Mutating a minibinder against limonene-1,2-epoxide hydrolase

The site on limonene-1,2-epoxide hydrolase from Actinomycetes posed a problem of mixed chemistry. Its β-strands displayed aliphatic and aromatic side chains, which favor burial, among acidic and basic ones, which pay to leave water unless they find a partner. A binder had to cover the first kind while accommodating the second.

Target sequence: MTQSIQRPQWADPSSGAAKPVGADEALVLEFMEALSSNDADRLIDYFADDTMYQNMPLPAAYGRDDVHTTLAGLFTVLRIDKIDTFYIASRDGIVFTERVDLLTALPTGKSFELPVNGILHIQDGKITEWRDYFDLRNFEEAVDFALGG

Starting binder sequence: MPKFIFQMSKEEIEEDIELIAELVDEALSRSQPDEEKSKKKFRKRKKEIISQIKKQIYAQAKRR

In silico complex, binder last:
Amino acid sequence: MTQSIQRPQWADPSSGAAKPVGADEALVLEFMEALSSNDADRLIDYFADDTMYQNMPLPAAYGRDDVHTTLAGLFTVLRIDKIDTFYIASRDGIVFTERVDLLTALPTGKSFELPVNGILHIQDGKITEWRDYFDLRNFEEAVDFALGG
Amino acid sequence: MPKFIFQMSKEEIEEDIELIAELVDEALSRSQPDEEKSKKKFRKRKKEIISQIKKQIYAQAKRR
């Protein structure tokens, strides 16, 4: 059963997707679109060598190799079907996003929407930090299994 | 050079949260026109976002 993507209730549906200001915001929106490739080898090219990625309810990955391993591992249990980014802003290479991710849990085949706020740091056209904030309980209820085991 | 959150001082964490709050203001104001009802909804949404971010940062600070 496929679930439709729902925008947050407070978002204005007529506004559409976020419009970037400047190169850092454009890069982040490009990266968000690239996430639906589900291809860690492609995605890792966006990251600097000295970098990190953290889904904030979970432990962080530090260094480009550990970020690659984390992304590849996620794609064995999740598919990113689409990401809708509704709000974006940045200052001095630090980019805030608000989005809804349409995801499919591969073990169950169930699709769900996950509201996420992401903070990305961009230096020299590469990601040096990416932290995603979301409600772990909502995620675990939607995927019908616990990430922590 | 990203730090582990448990290595950050309380002051460093609060500085990061203040910057994030400014970015949330900018993102919400940039995307929505200026009606008073819309501004009230955005202030409420900002508080919700910052509350969740604070909670998750401080949860990470306590793990070590």

The 64-residue binder met the site with an N-terminal loop and two helices. Each mutant carried one mutation and was compared with the incumbent, the best design up to that point. All structures and binding outcomes here were computed, and none was measured experimentally.

1. Binding was evaluated for K to D at position 3, which was predicted to hurt it badly. In the binder's N-terminal loop, K3 had made backbone hydrogen bonds to target Y62 and R131. D3 kept no stable contact, and its neighbors slipped too, P2 from target T51 and M52, and F4 from Y62. Since aspartate has the same backbone groups, the charge reversal may have acted indirectly, by displacing the loop.

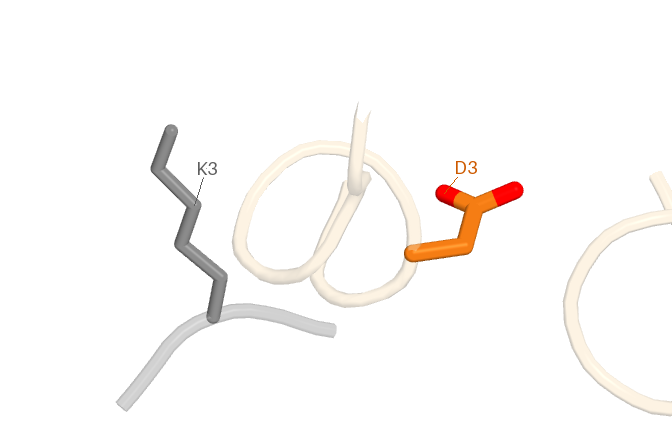
K to D at position 3, with the old binder overlaid on the new pose, the old side chain gray and the new orange; target residues, blue in close-ups, are too distant to appear. Throughout, dashed lines are the polar contacts of just the one model drawn; only those that persist from model to model count as bonds in the text.

2. With E to Y at position 26, the modelled interface bound worse. E26, in the first helix, had rested against target A89, which the tyrosine only grazed. Binder R30 also lost A89, and L19 lost target R91. The ring apparently unsettled its neighbors without finding a surface of its own.

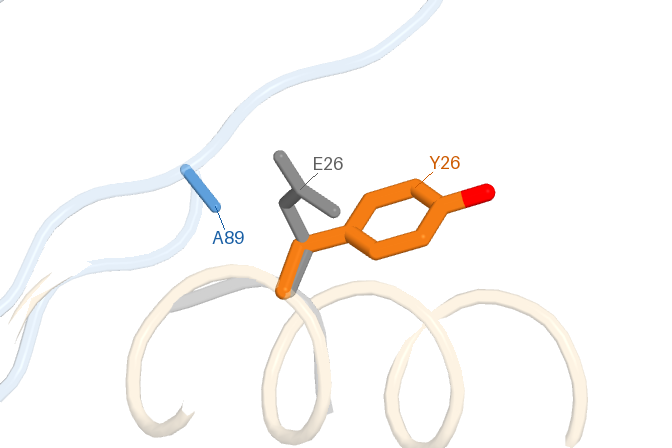
E to Y at position 26, with target A89.

3. The mutant with R in place of D at position 16 was predicted to bind better, and became the incumbent. D16, in the first helix, had lacked a consistent partner, whereas the arginine formed a salt bridge with target E129. That long, positive side chain presumably gained enough to outweigh the like charge of nearby target R131 and the contacts lost elsewhere: binder P2 with Y62, L28 with W10, and Q32 with Y87.

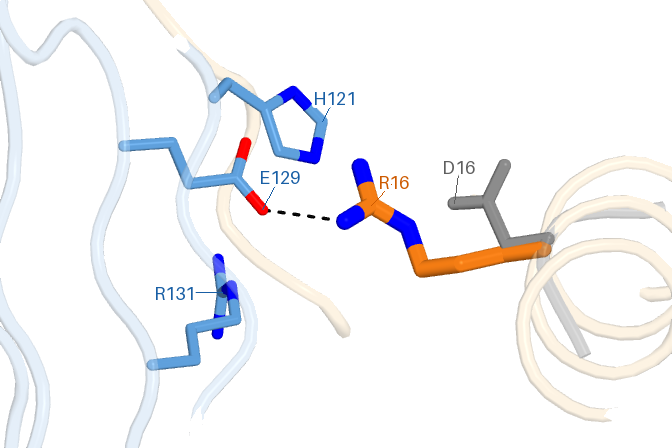
D to R at position 16, with target H121, E129 and R131.

4. Q to L at position 52 was expected to leave affinity intact. In the second helix, Q52 had leaned on target F134, and leucine reached Y133 as well. Binder R45 gained a hydrogen bond to target N117, and Q56 a contact with P57. Leucine suited the aromatic surroundings, but the added contacts brought no evident advantage, and the incumbent stayed.

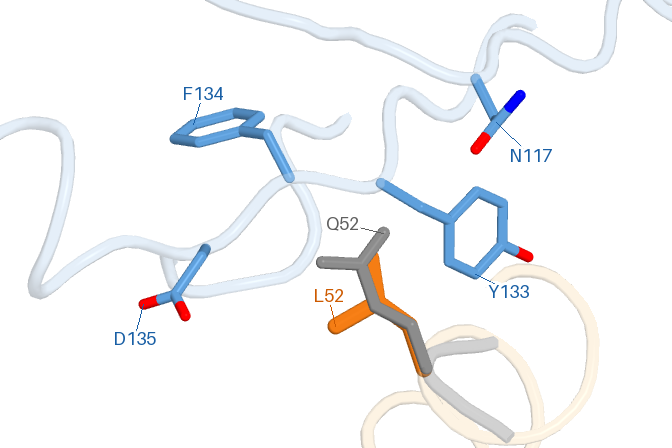
Q to L at position 52, with target N117, Y133, F134 and D135.

5. Introduced into this binder, I to K at position 53 was a severe setback for predicted binding. I53, in the second helix, had lain against target Y133. The mutant could not be placed reliably on the target, so its contacts could not be read. A plausible cause was the cost of burying a charge where a hydrophobic side chain had met the ring.

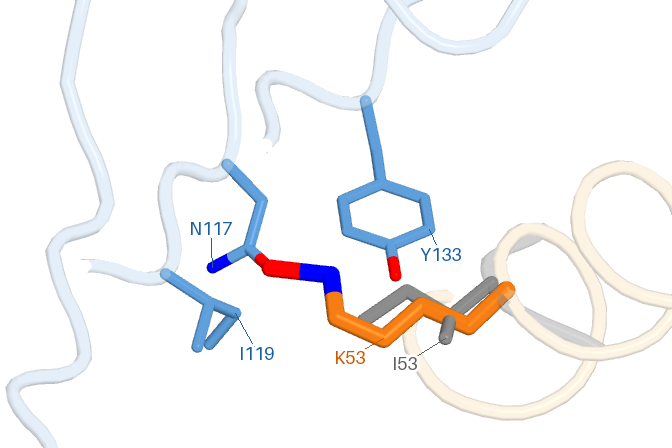
I to K at position 53, with target N117, I119 and Y133.

6. Binding was evaluated for A to Y at position 27, which hurt it greatly in the prediction. The methyl group of A27, in the first helix, had nestled among target Y87, I88 and F96. Tyrosine touched W10 and Y87 instead, and binder L28 lost its hold on Y87. The space seemed too shallow for a ring.

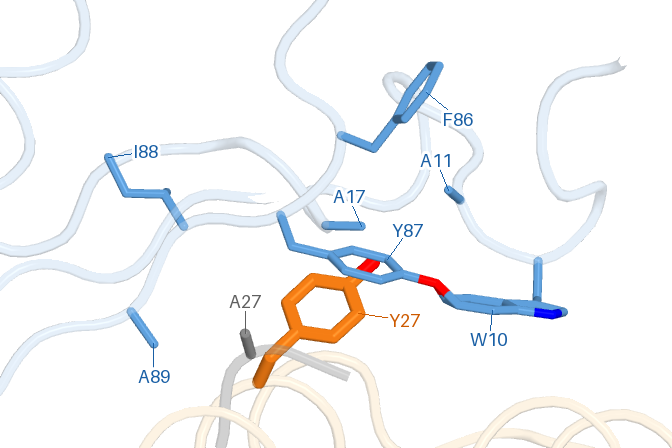
A to Y at position 27, with target residues including W10, Y87 and I88.

7. With P to S at position 2, the computed interface bound no differently. P2 had covered target T51 and M52, while serine had no lasting contact, and binder F4 lost its backbone hydrogen bond to target Y62. These loop contacts appeared dispensable, though removing them offered no reason to replace the incumbent.

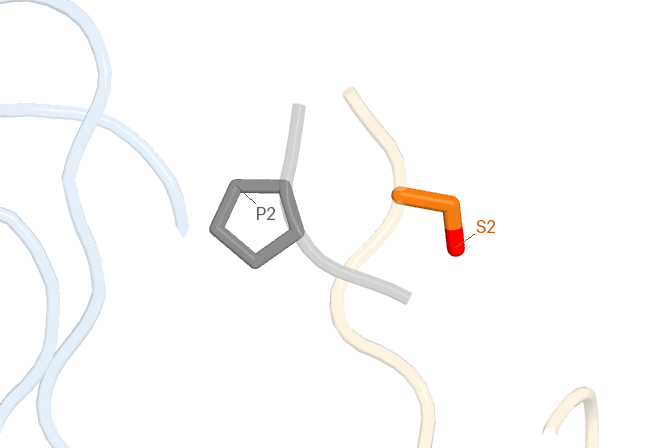
P to S at position 2, with the old binder overlaid on the new pose and no target residue near enough to draw.

8. The mutant with V in place of L at position 19 was predicted to bind about equally. Both side chains reached from the first helix to target R91 and I94. A shorter hydrophobic group evidently sufficed, and the incumbent kept its leucine.

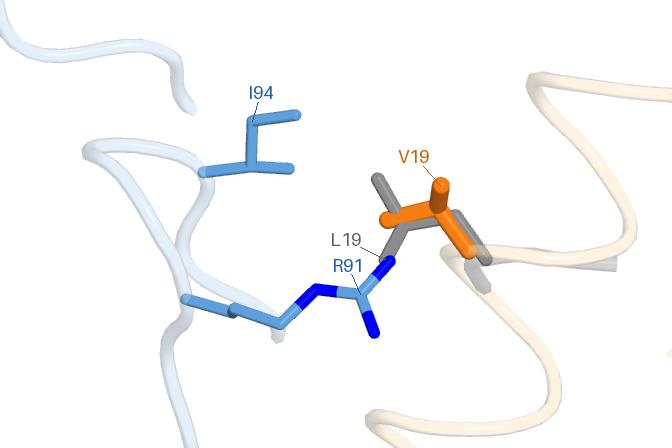
L to V at position 19, with target R91 and I94.

9. R to L at position 30 was expected to lower affinity. From the end of the first helix, R30 had touched target V21 and A89, formed a salt bridge with E25 and donated a hydrogen bond to the I88 backbone. Leucine exchanged all this for a contact with target K19. It probably lacked both the reach and the polar tip that this spot called for.

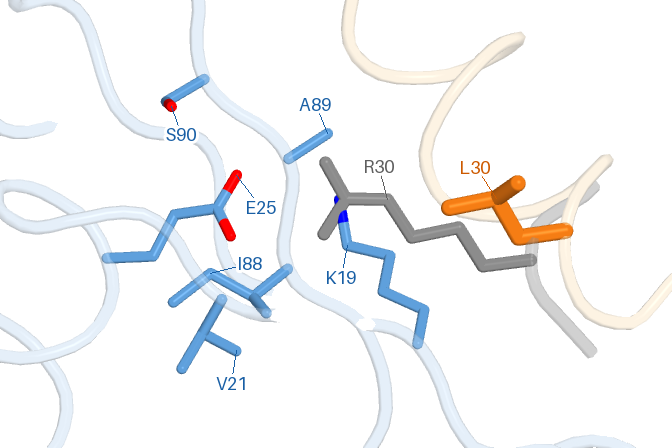
R to L at position 30, with target residues including K19, V21, E25 and I88.

10. Introduced into this binder, A to E at position 27 was a major setback for modelled binding. Of alanine's partners, glutamate kept only target Y87, and it brought a negative charge close to target E98. The helix loosened around it, with L23 losing target I94, E26 losing A89 and L28 losing Y87. Repulsion likely compounded the problem of extra bulk.

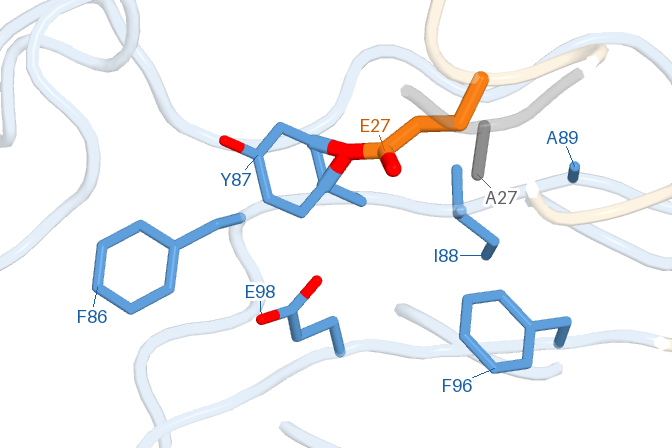
A to E at position 27, with target residues including Y87, F96 and E98.

11. Binding was evaluated for I to K at position 5, which was predicted neither to help nor to hurt, and was not kept. I5 had sat against target M56 and R131, whereas lysine formed a salt bridge with D50. The loop rearranged: binder F6 took over target T51 and M52 from P2, and K3 traded its backbone hydrogen bond to Y62 for a simple contact. The loop thus seemed to have more than one workable pose, and loss of that bond alone was unlikely to explain the first mutant.

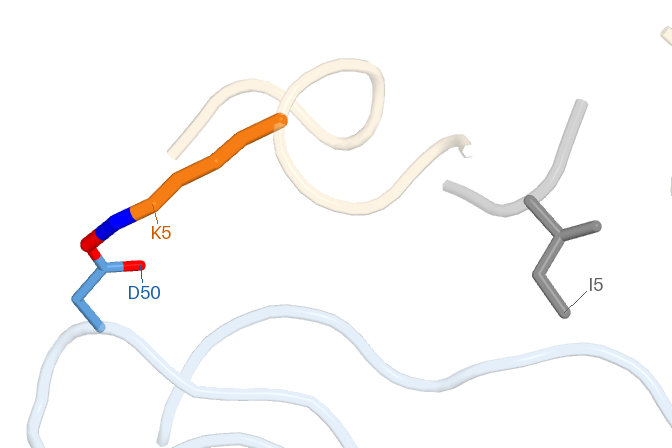
I to K at position 5, with the old binder overlaid on the new pose and target D50 drawn.

12. With F to Y at position 42, the predicted interface bound much as before. F42, in the second helix, had only brushed target W10 and Y87, and tyrosine brushed Y87 alone. The added hydroxyl found no partner on the target, and the incumbent stood.

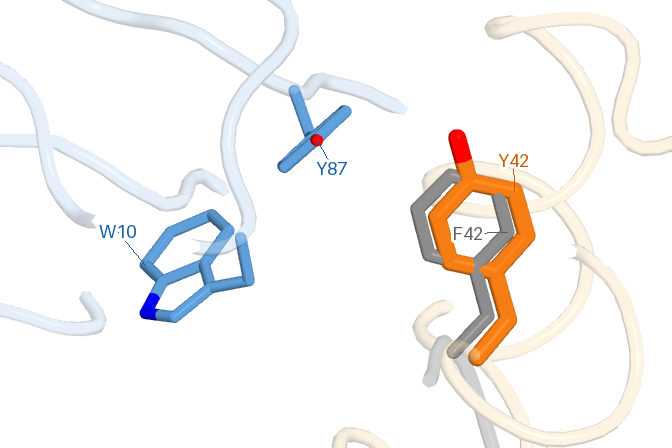
F to Y at position 42, with target W10 and Y87.

13. The mutant with F in place of A at position 27 was predicted to bind far worse. Phenylalanine retained target Y87 but lost I88 and F96, and binder L28 again came away from Y87. Because a wholly nonpolar ring fared as poorly as tyrosine and glutamate, size looked like the shared problem.

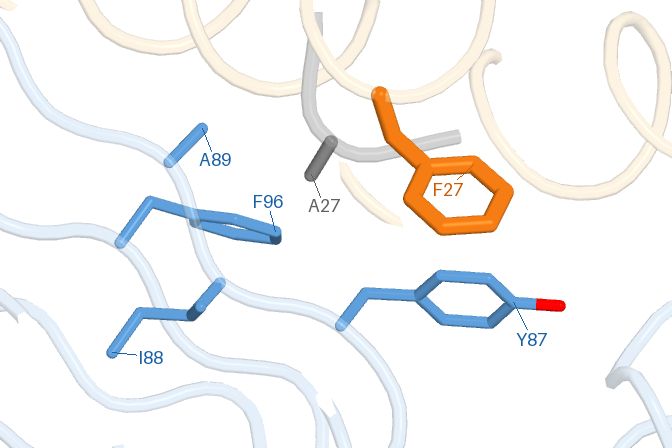
A to F at position 27, with target Y87, I88, A89 and F96.

14. L to Y at position 28 was expected to raise affinity, and this mutant, which also carried R16, became the incumbent. Like leucine, tyrosine lay against target Y87, but its hydroxyl also hydrogen bonded to E98. Binder Q56 gained target P57, while I49 lost F96. Just along the helix from A27 there appeared to be room for a ring, and one with a polar tip could serve both an aromatic and an acidic neighbor.

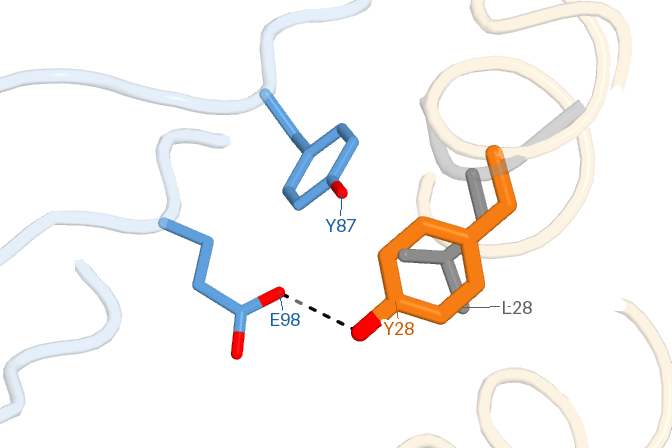
L to Y at position 28, with target Y87 and E98.

15. Introduced into this binder, K to L at position 41 was neutral for computed binding. K41, in the second helix, had skimmed target Q9 and W10, and leucine settled more closely on Q9. Contact with a polar residue at the rim presumably buried little of value, and the mutation was not carried forward.

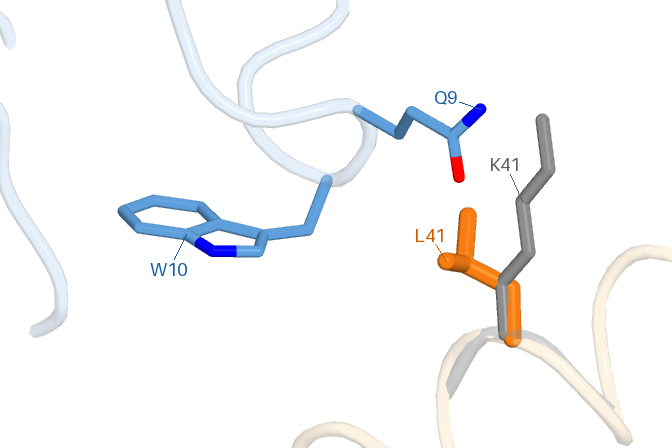
K to L at position 41, with target Q9 and W10.

16. Binding was evaluated for I to V at position 49, which made no predicted difference. Either residue met target N117 from the second helix, and with valine, binder Y28 made additional contact with target E98. The extra carbon of isoleucine seemed unimportant, and the incumbent was unchanged.

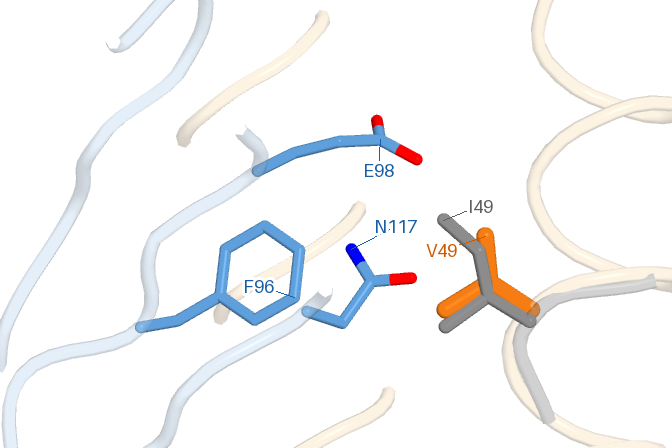
I to V at position 49, with target F96, E98 and N117.

17. With A to W at position 27, the modelled interface bound far worse. Tryptophan touched target W10, Y87 and I88 but gave up alanine's contact with F96. Although binder I49 regained F96, Y28 lost both Y87 and its hydrogen bond to E98, and F42 lost a contact it had by then made with Y87. The large ring probably held the surrounding residues off the sheet.

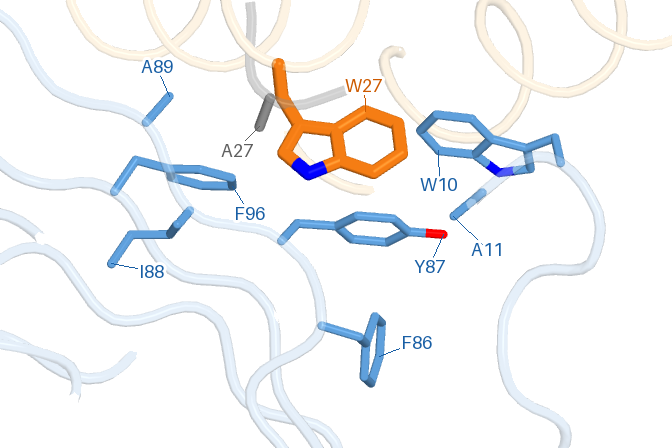
A to W at position 27, with target residues including W10, Y87, I88 and F96.

18. The mutant with Y in place of A at position 27, now made alongside Y28, was again predicted to bind far worse. Y27 touched target Y87 and hydrogen bonded to the F86 backbone, but lost I88 and F96. Binder I20 and I49 picked up F96, and K3 a backbone hydrogen bond to target R131, while Y28 lost Y87 and E98, and F42 lost Y87. The new contacts apparently could not repay the loss of a close fit.

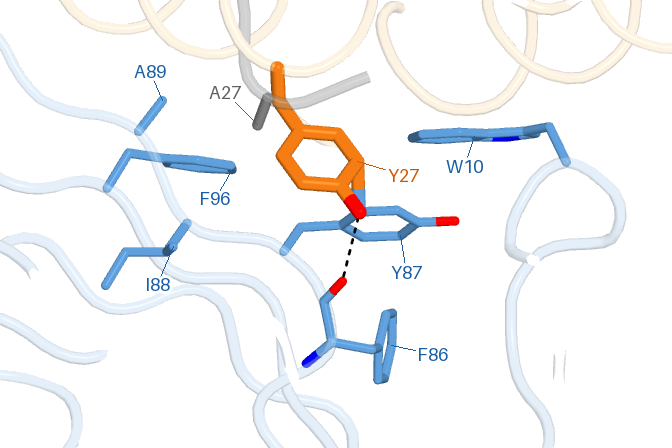
A to Y at position 27, with target residues including F86, Y87 and F96.

19. E to Q at position 22 was expected to leave affinity intact. E22, in the first helix, had lain along target R91 and formed a salt bridge with it, which glutamine replaced with a hydrogen bond. A neutral polar partner seemed adequate for this arginine, and the incumbent remained.

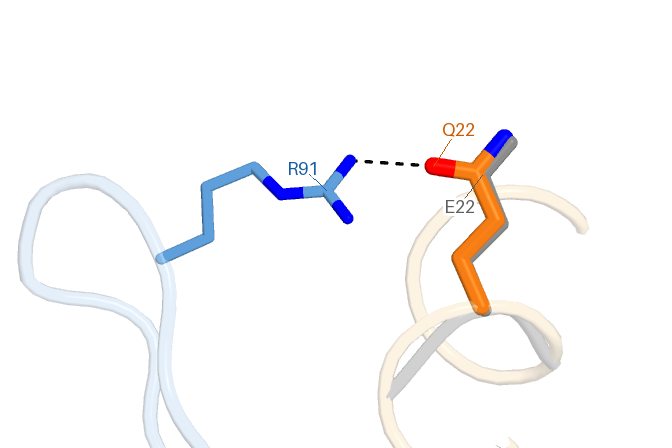
E to Q at position 22, with target R91.

The best design combined D to R at position 16 with L to Y at position 28. It was predicted to bind far better than the starting binder, with a confidently modelled interface.

Final binder sequence: MPKFIFQMSKEEIEERIELIAELVDEAYSRSQPDEEKSKKKFRKRKKEIISQIKKQIYAQAKRR

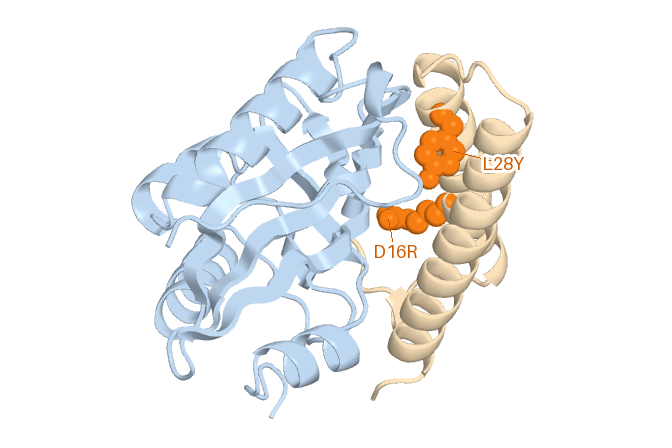
The final complex, with the target pale blue, the binder pale orange and the side chains that differ from the start as orange spheres.

The predictions favored a binder that fitted closely against the target's sheet. Alanine at binder position 27 suited the space by target Y87, I88 and F96, where every larger replacement, aromatic or acidic, was heavily penalized. Position 53 favored isoleucine over lysine against target Y133. Binder L23, V24, Q56 and Q60 also lined the modelled interface, but were never varied.

Around that core, the predictions favored long side chains with polar tips matched to the target's acids: arginine at position 16 for E129, tyrosine at 28 for E98 and neighboring Y87, and arginine at 30 for E25 and the I88 backbone. Positions 19 and 49 accepted a smaller hydrophobic residue and 22 a neutral amide, while the changes tried at 2, 5, 41, 42 and 52 mattered little. Besides bulk at 27 and lysine at 53, the choices to avoid on these predictions were aspartate at 3, tyrosine at 26 and leucine at 30.